# An antibody Fv against the GcrA cell cycle regulator

How does an antibody grip a surface that offers so little to hold? This site on the GcrA cell cycle regulator from Nitrobacteraceae combined small alanines and a methionine with flexible, charged glutamates and lysines. A binder had to cover the nonpolar patch while accommodating the charges around it.

All structures and binding effects here were computed, not measured, and may be mistaken.

Target sequence: MMPLIRPWSAEESEKLKAMAEAGASPIKIAAAMKRNVQAVRRQANRLGISLPTTRETRKRQRALEAEATRSSA

Starting Fv: VH: EVQLAESGGGLVQPGGSLRLSCAASGFTFSDYSMHWVRQVTGNGLEWVSTISDGGSTYYSDSVKGRFTVSRENAKNALFLQINGLRAGDTAVYYCARSQPGVRSNFALWGRGTLVTVSS VL: DIQMTQSPSSLSASLGDRVTITCRASQTVGFSVNWYQQKPGKAPKLLIYGTAVLAIGVPSRFSGSGSGTDFTLTISSLQPEDFATYYCQQGYDTSALTFGQGTRLEIK

Backbone model:
């Protein structure tokens, strides 16, 4: 029986680490890696990587959206 | 509104000095690493200097010993003292900010200020 | 310092084309590559960071991939506003950040 949870390869774990170190939110990492957000949070926890909280993520997202809107004008 | 605005560029003789400033607004300045990146007309981008959110400074080899980066968090300001200027330092100088909590990328940019070194 | 070499230096493409720009690092940079777009007379704009993460507001036709020394930026369907110069940049050695030399994209 195949597992319902896709395991993380060493390469995928290094990619997660690099994205987190680059300042990506858990939602952005999940989108880039085609993983659900909980899988990203669980793997980050196993690796000892700190990810922003939901509140910090929303604050950062709004700031970046304001920057993107200004840039496109 | 989130923005960076550089000033202090101009025409200077070889061996001269300028002080570049970058005014930041719309974000908590002290939380971010800040950078200077320059671009010679018609050429690519060159990283010049970084000052981290903790105040650690880093310089490219081409400017080490001549340039000094600093910040005044109370004034939301980044500075670059540029001394011993050479023809090769002629460029547009950009102020840039990383993504929160990192110093590996340039997520927000100012419009740039032109430094011209000529006799 | 880690040298970043982009290919090609320039290219022309038609609207709707799929465009790929490559960036090669002189030593491994893991997944720590960023991509920037710069239009004439404007400051650069962050497009992609961490190899594949789209910056906010960047259209989904932009994508990034790669690892180690070889990285690509892809535009899946070229639009008129994509005329620009594109730069890769390594963020692996944060004490000596470096850019590629740039790729000028012209639209036929």
């Amino acid at each position: 029986m195949m597992p319902l949870i896709r395991p993380w390869s060493a390469e995928e774990s290094e990619k997660l680490k690099a994205m987190a170190e680059a300042g990506a939110s858990p939602i952005k990492i999940a989108a880039a890696m085609k993983r659900n957000v909980q899988a990203v949070r669980r793997q980050a926890n196993r690796l000892g990587i700190s990810l922003p909280t939901t509140r910090e993520t929303r604050k950062r997202q709004r700031a970046l959206e304001a920057e993107a809107t200004r840039s496109s004008a | 509104e989130v923005q960076l605005a550089e000033s202090g560029g101009g025409l200077v003789q070889p061996g001269g000095s300028l002080r570049l400033s970058c005014a930041a607004s719309g974000f908590t300045f002290s939380d971010y690493s800040m950078h200077w990146v320059r671009q010679v007309t018609g050429n690519g981008l060159e990283w010049v200097s970084t000052i981290s959110d903790g105040g650690s400074t880093y310089y490219s080899d081409s400017v080490k010993g001549r340039f000094t980066v600093s910040r005044e968090n109370a004034k939301n300001a980044l500075f670059l003292q540029i001394n011993g200027l050479r023809a090769g330092d002629t460029a547009v100088y950009y102020c840039a900010r990383s993504q929160p909590g990192v110093r590996s990328n340039f997520a927000l940019w100012g419009r740039g200020t032109l430094v011209t070194v000529s006799s | 310092d880690i040298q970043m070499t982009q290919s090609p230096s320039s290219l022309s493409a038609s609207l709707g084309d799929r465009v790929t720009i490559t960036c090669r690092a002189s030593q491994t940079v893991g997944f720590s590559v960023n991509w920037y777009q710069q239009k004439p007379g404007k400051a650069p704009k962050l497009l992609i960071y961490g190899t594949a993460v789209l910056a906010i507001g960047v259209p989904s036709r932009f994508s990034g991939s790669g690892s180690g020394t070889d990285f690509t930026l892809t535009i899946s369907s070229l639009q008129p506003e994509d005329f620009a110069t594109y730069y890769c940049q390594q963020g692996y050695d944060t004490s000596a950040l470096t850019f590629g030399q740039g790729t000028r994209l012209e639209i036929k």

Residues were numbered sequentially along each chain. Each variant was built on and compared with the reference, the best design up to that point.

## Heavy-chain CDR3 and the nearby light chain

The first variant combined heavy-chain Val102→Leu and Asn105→Thr with light-chain Leu54→Glu. Val102 had rested against target Ala22, Asn105 had hydrogen-bonded to that alanine's backbone, and the Leu54 backbone had hydrogen-bonded to target Lys28. The variant was predicted to bind more weakly and was dropped. It could not be placed reliably on the target, and no single mutation could be blamed.

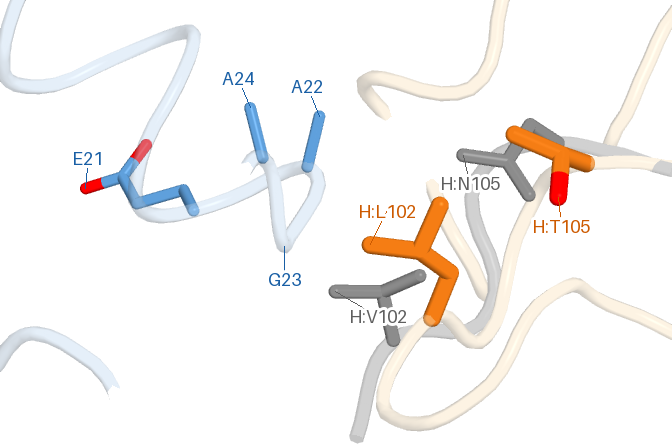
Heavy-chain Val102→Leu and Asn105→Thr near target Glu21 to Ala24, with old side chains gray, new ones orange and target residues blue. Here and below, any dashes link polar atoms that lie close in one sampled model; some don't hold up in repeat predictions, and the text doesn't count them.

Heavy-chain Ser104→Gly removed a side chain that grazed target Glu21 and Ala22. This variant underperformed in silico. Its placement was uncertain; glycine may have made the loop too flexible.

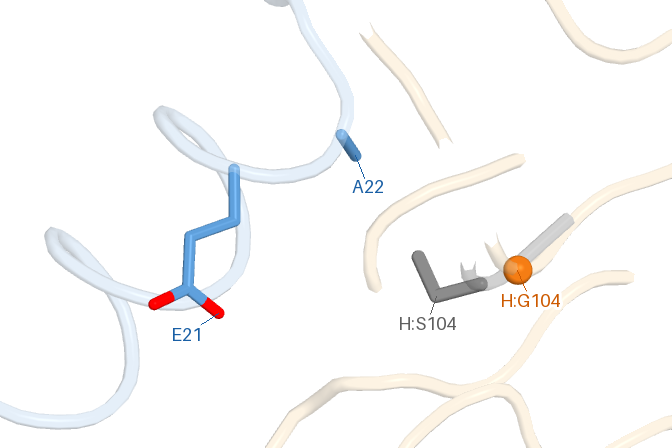
Heavy-chain Ser104→Gly beside target Glu21 and Ala22.

Heavy-chain Gln99→Gly took away a glutamine that brushed target Ala22, Gly23 and Leu64. Predicted binding was about the same, so the reference stayed. Glycine made no lasting contact, and heavy-chain Val2 and Arg97 lost target Glu67, while Asn105 lost its hydrogen bond. Those interactions apparently mattered little in this design.

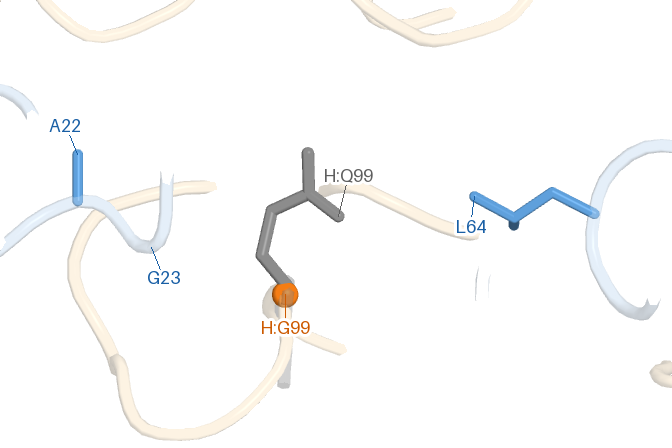
Heavy-chain Gln99→Gly with target Ala22, Gly23 and Leu64.

Light-chain Tyr49→Ser shortened a framework residue that lay against target Ala22 and Ala24. The result was expected to be a weaker binder. No dependable arrangement emerged, plausibly because serine could not cover the alanines as a broad ring did.

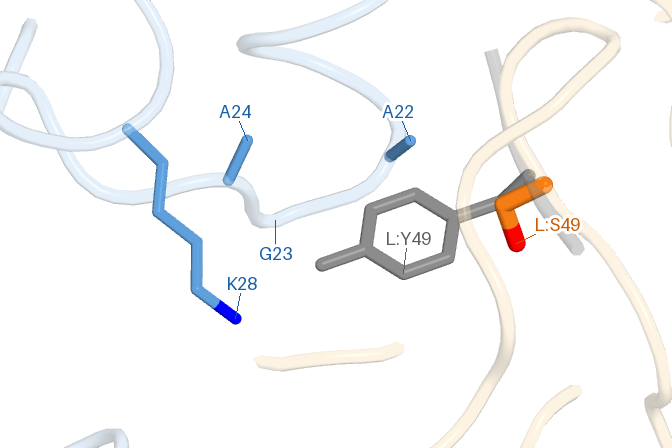
Light-chain Tyr49→Ser near target Ala22, Gly23, Ala24 and Lys28.

Heavy-chain Ser98→Gly altered a CDR3 residue with no stable hold on the target. It was superior by the score and became the reference. Glycine made no lasting contact either, so any benefit was probably indirect, perhaps through loop shape.

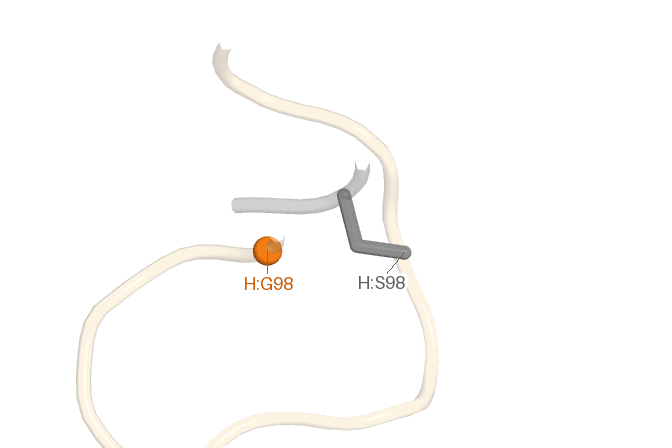
Heavy-chain Ser98→Gly, with no target residue close enough to draw.

Heavy-chain Asn105→Tyr replaced the amide that hydrogen-bonded to the backbone of target Ala22. The variant was predicted to bind more tightly and was carried forward. Tyrosine kept that bond and also pressed against the alanine, suggesting the value of combining a polar tip with a nonpolar ring.

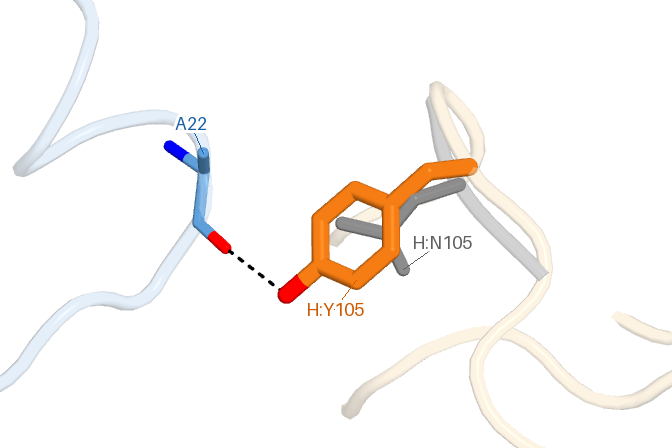
Heavy-chain Asn105→Tyr at target Ala22, with the old binder laid onto the new pose.

## Light-chain CDR2 and the target methionine

Light-chain Gly50→Ala added a methyl group where glycine had only skimmed target Met19. It outperformed the reference in silico and took its place. Alanine now nestled against the methionine, probably filling a small hydrophobic gap.

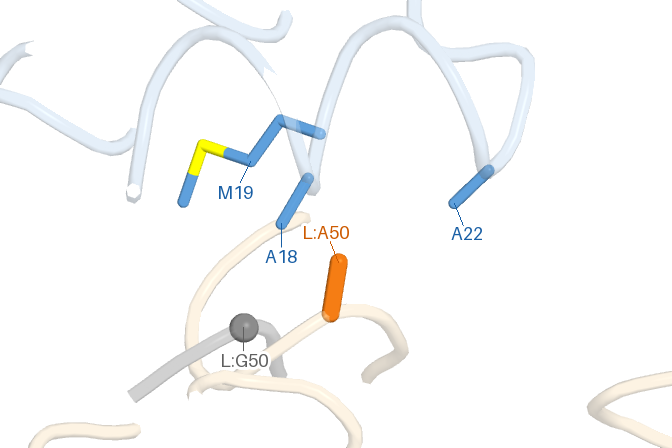
Light-chain Gly50→Ala facing target Ala18, Met19 and Ala22.

Next door, light-chain Thr51→Asp put a charge at a position without persistent target contact. This was expected to be a much weaker binder and was discarded. Aspartate found no partner on the target. Heavy-chain Arg103 gained contact with target Ala18 and a salt bridge to Glu21, while heavy-chain Val102 lost Ala22. The new ion pair evidently did not compensate, though the cause of the rearrangement was unclear.

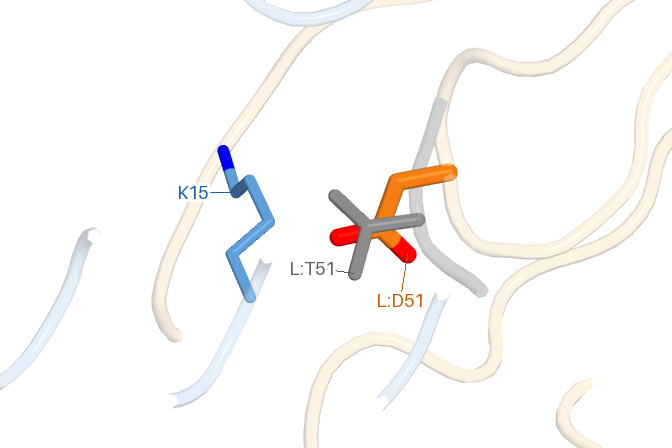
Light-chain Thr51→Asp with target Lys15.

Light-chain Ala50→Leu enlarged the side chain touching target Met19. The variant was far inferior by the score. No trustworthy complex was obtained, which suggested that a gap suited to a methyl group could not take leucine.

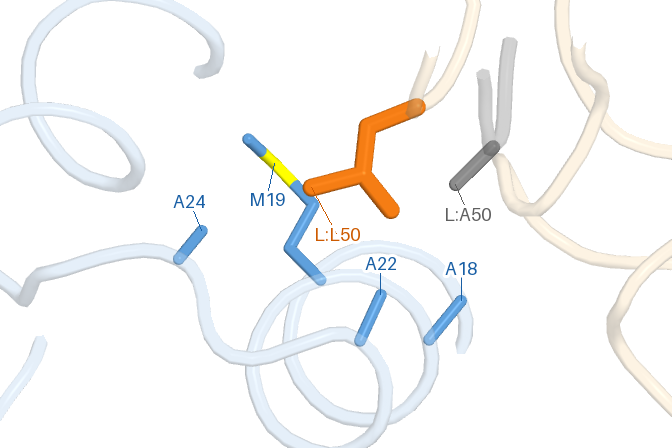
Light-chain Ala50→Leu among target Ala18, Met19, Ala22 and Ala24.

Heavy-chain Gln99→Phe came together with light-chain Ala50→Gly and Ala96→Gly. In the reference, Gln99 grazed target Arg60, Ala50 met target Met19, and Ala96 had no regular partner. The combination underperformed badly in silico. Phe99 merely brushed target Ala22 and Gly23, Gly50 hardly reached Met19, and Gly96 stayed out of contact. Undoing the earlier gain at light-chain position 50 probably contributed, but the other mutations may have too.

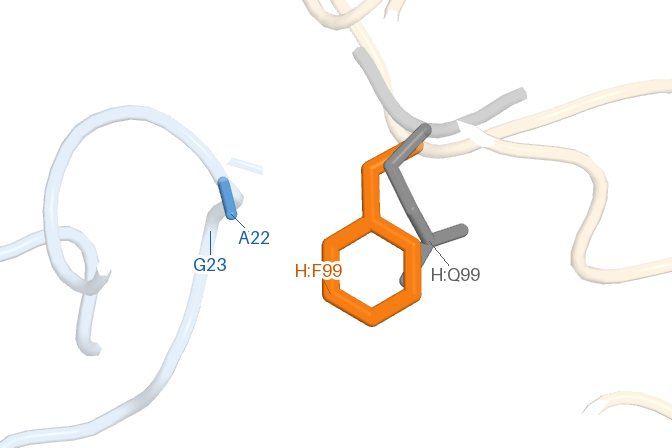
Heavy-chain Gln99→Phe near target Ala22 and Gly23, with the old binder laid onto the new pose.

## Around the alanine patch and its charged rim

Another variant joined heavy-chain Tyr105→Phe with light-chain Phe31→Ile and Leu54→Arg. Tyr105 had held target Ala22, Phe31 had lain across target Glu11, Glu14, Lys15 and Ala18, and the Leu54 backbone had bonded to target Lys28. It was predicted to bind much more weakly, and its position on the target was unresolved. Losing a hydroxyl, losing a ring and adding positive charge near a lysine were all possible causes.

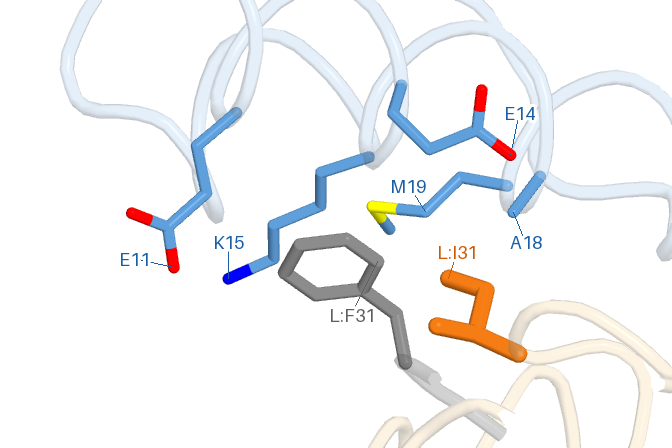
Light-chain Phe31→Ile against target Glu11, Glu14, Lys15, Ala18 and Met19.

Light-chain Ile56→Pro changed a residue resting on target Leu64. The variant was level with the reference by the score and was not adopted. The binder shifted, leaving proline just within reach of target Lys28, so the Leu64 contact seemed dispensable.

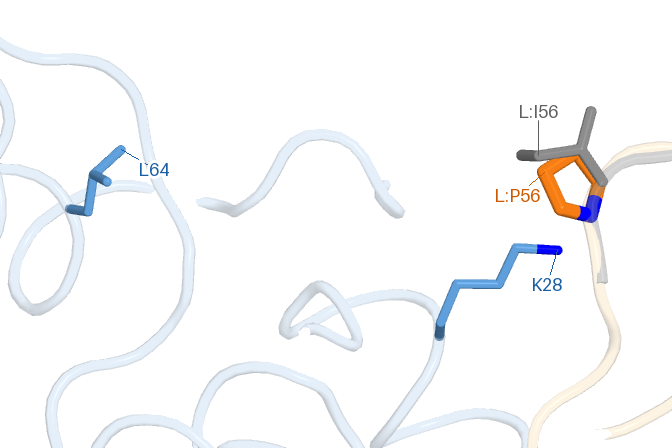
Light-chain Ile56→Pro with target Lys28 and Leu64.

Heavy-chain Tyr105→Lys exchanged the ring that both covered and hydrogen-bonded target Ala22 for a flexible, charged chain. A much weaker binder was expected from this variant. Lysine preserved the hydrogen bond but lost the packing. That loss, perhaps with the cost of burying a charge, was the likely reason.

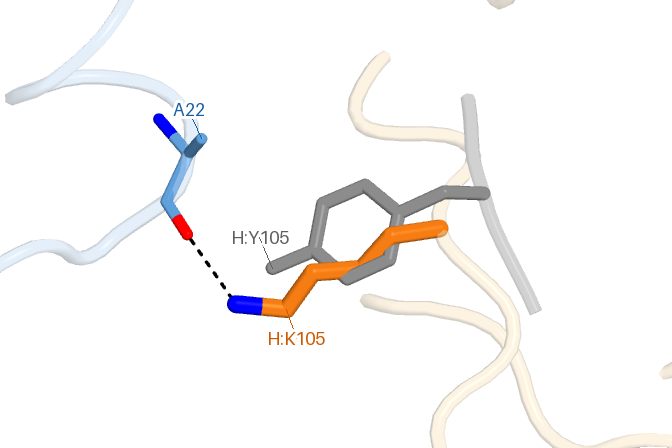
Heavy-chain Tyr105→Lys at target Ala22, with the old binder laid onto the new pose.

Light-chain Val53→Tyr introduced a ring where valine sat among target Met19, Ala24 and Lys28. In silico, it underperformed by a wide margin. The model found no convincing fit, probably because the space was too tight for tyrosine.

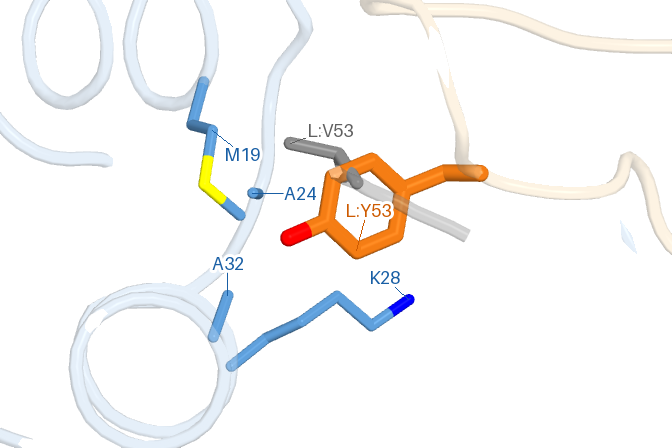
Light-chain Val53→Tyr near target Met19, Ala24, Lys28 and Ala32.

Heavy-chain Val102→Phe enlarged another valine, the one against target Ala22. This variant was predicted to bind far more weakly. Phenylalanine gave up the alanine and only grazed target Glu21, as though the ring could not fit where valine had.

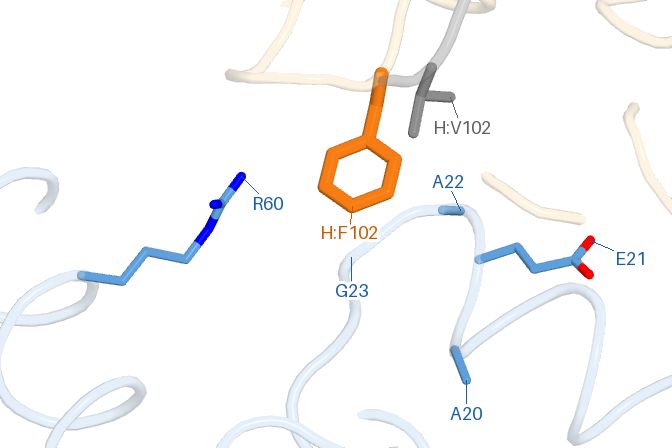
Heavy-chain Val102→Phe beside target Ala20 to Gly23 and Arg60.

Light-chain Phe31→Leu replaced the ring spanning target Glu11, Glu14, Lys15 and Ala18. It was greatly inferior by the score, with no reliable placement. Like the earlier isoleucine, leucine was hydrophobic but lacked a flat face, which was probably needed to cover the carbon stretches of those side chains.

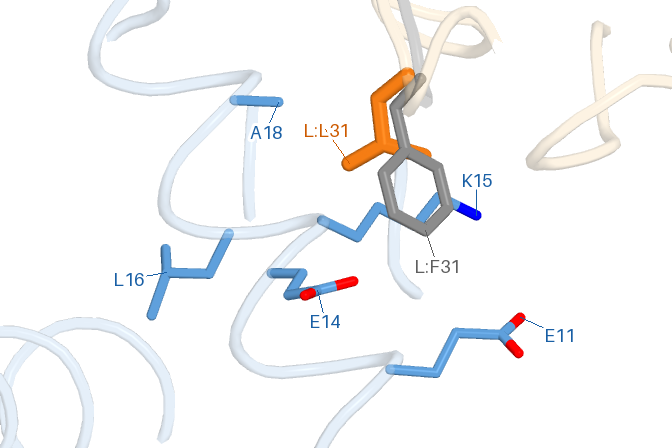
Light-chain Phe31→Leu near target Glu11, Glu14, Lys15, Leu16 and Ala18, with the variant laid onto the earlier design's pose.

## Light-chain CDR2 and the surrounding loops

Heavy-chain Ser33→Ala was combined with light-chain Ile56→Glu and Ala96→Arg. Of the old residues, only Ile56 had a consistent partner, target Leu64. The variant was expected to be a stronger binder and became the reference. Glu56 formed a salt bridge with target Lys28, while Ala33 and Arg96 made no lasting target contact. The ion pair was an attractive explanation, but no variant tested it alone.

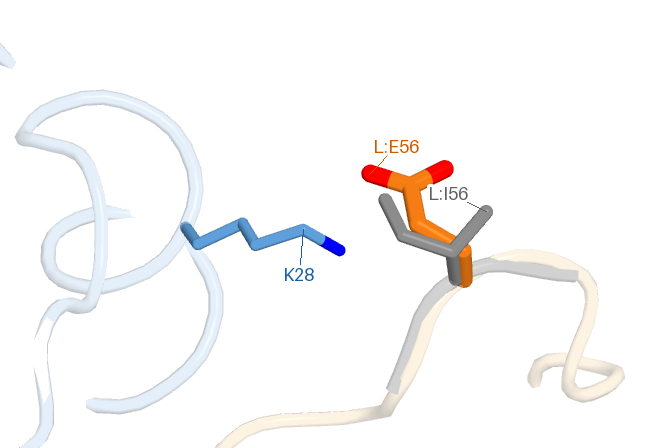
Light-chain Ile56→Glu with target Lys28, with the old binder laid onto the new pose.

Heavy-chain Tyr32→Ile accompanied light-chain Ala50→Val and Ala52→Leu. Tyr32 had no stable target contact, Ala50 lay against target Met19, and Ala52 skimmed target Met19 and Ala32. The variant underperformed in silico and was set aside. Val50 now met target Ala18, Met19 and Ala22, Leu52 pressed on Met19 and Ala32, and Ile32 remained unengaged. However, the binder shifted and light-chain Phe31 lost target Glu11. Added bulk may have displaced it, though the mutations could not be separated.

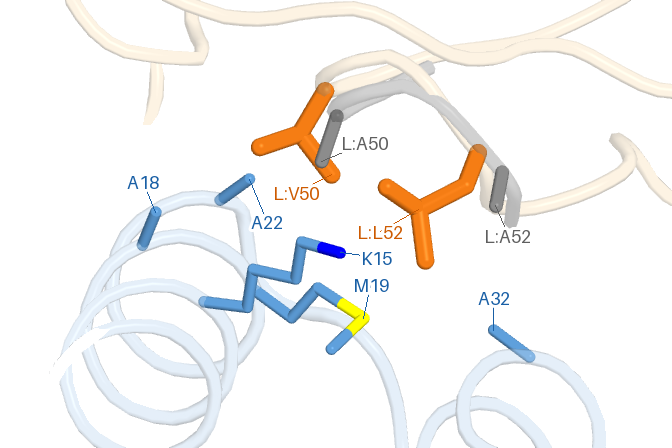
Light-chain Ala50→Val and Ala52→Leu with target Lys15, Ala18, Met19, Ala22 and Ala32.

## The interface as a whole

The best design carried heavy-chain Ser33→Ala, Ser98→Gly and Asn105→Tyr, plus light-chain Gly50→Ala, Ile56→Glu and Ala96→Arg. It was predicted to bind far more tightly than the start, with a confidently modelled interface.

Best design: VH: EVQLAESGGGLVQPGGSLRLSCAASGFTFSDYAMHWVRQVTGNGLEWVSTISDGGSTYYSDSVKGRFTVSRENAKNALFLQINGLRAGDTAVYYCARGQPGVRSYFALWGRGTLVTVSS VL: DIQMTQSPSSLSASLGDRVTITCRASQTVGFSVNWYQQKPGKAPKLLIYATAVLAEGVPSRFSGSGSGTDFTLTISSLQPEDFATYYCQQGYDTSRLTFGQGTRLEIK

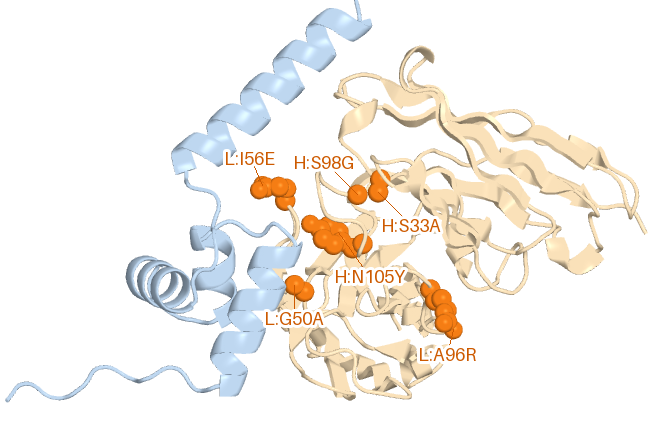
The whole final complex, target pale blue and binder pale orange, with side chains that differ from the start as orange spheres.

The predictions favored a close fit around target Met19, Ala22 and Ala24, built from compact nonpolar residues: light-chain Ala50 and Val53, and heavy-chain Val102. They favored rings where there was surface to cover, with light-chain Tyr49 over the alanines, light-chain Phe31 along the helix from target Glu11 to Ala18, and heavy-chain Tyr105 both packing and hydrogen-bonding at target Ala22. At the rim, target Lys28 paired with the light-chain Leu54 backbone and with light-chain Glu56, whose separate benefit remained uncertain. Away from direct contact, glycine was preferred at heavy-chain position 98.

The changes to avoid, by these predictions, were bulky residues at the compact positions, loss of those rings, glycine at heavy-chain position 104 and aspartate at light-chain position 51. Extra contacts did not reliably help when they came at the expense of the existing fit.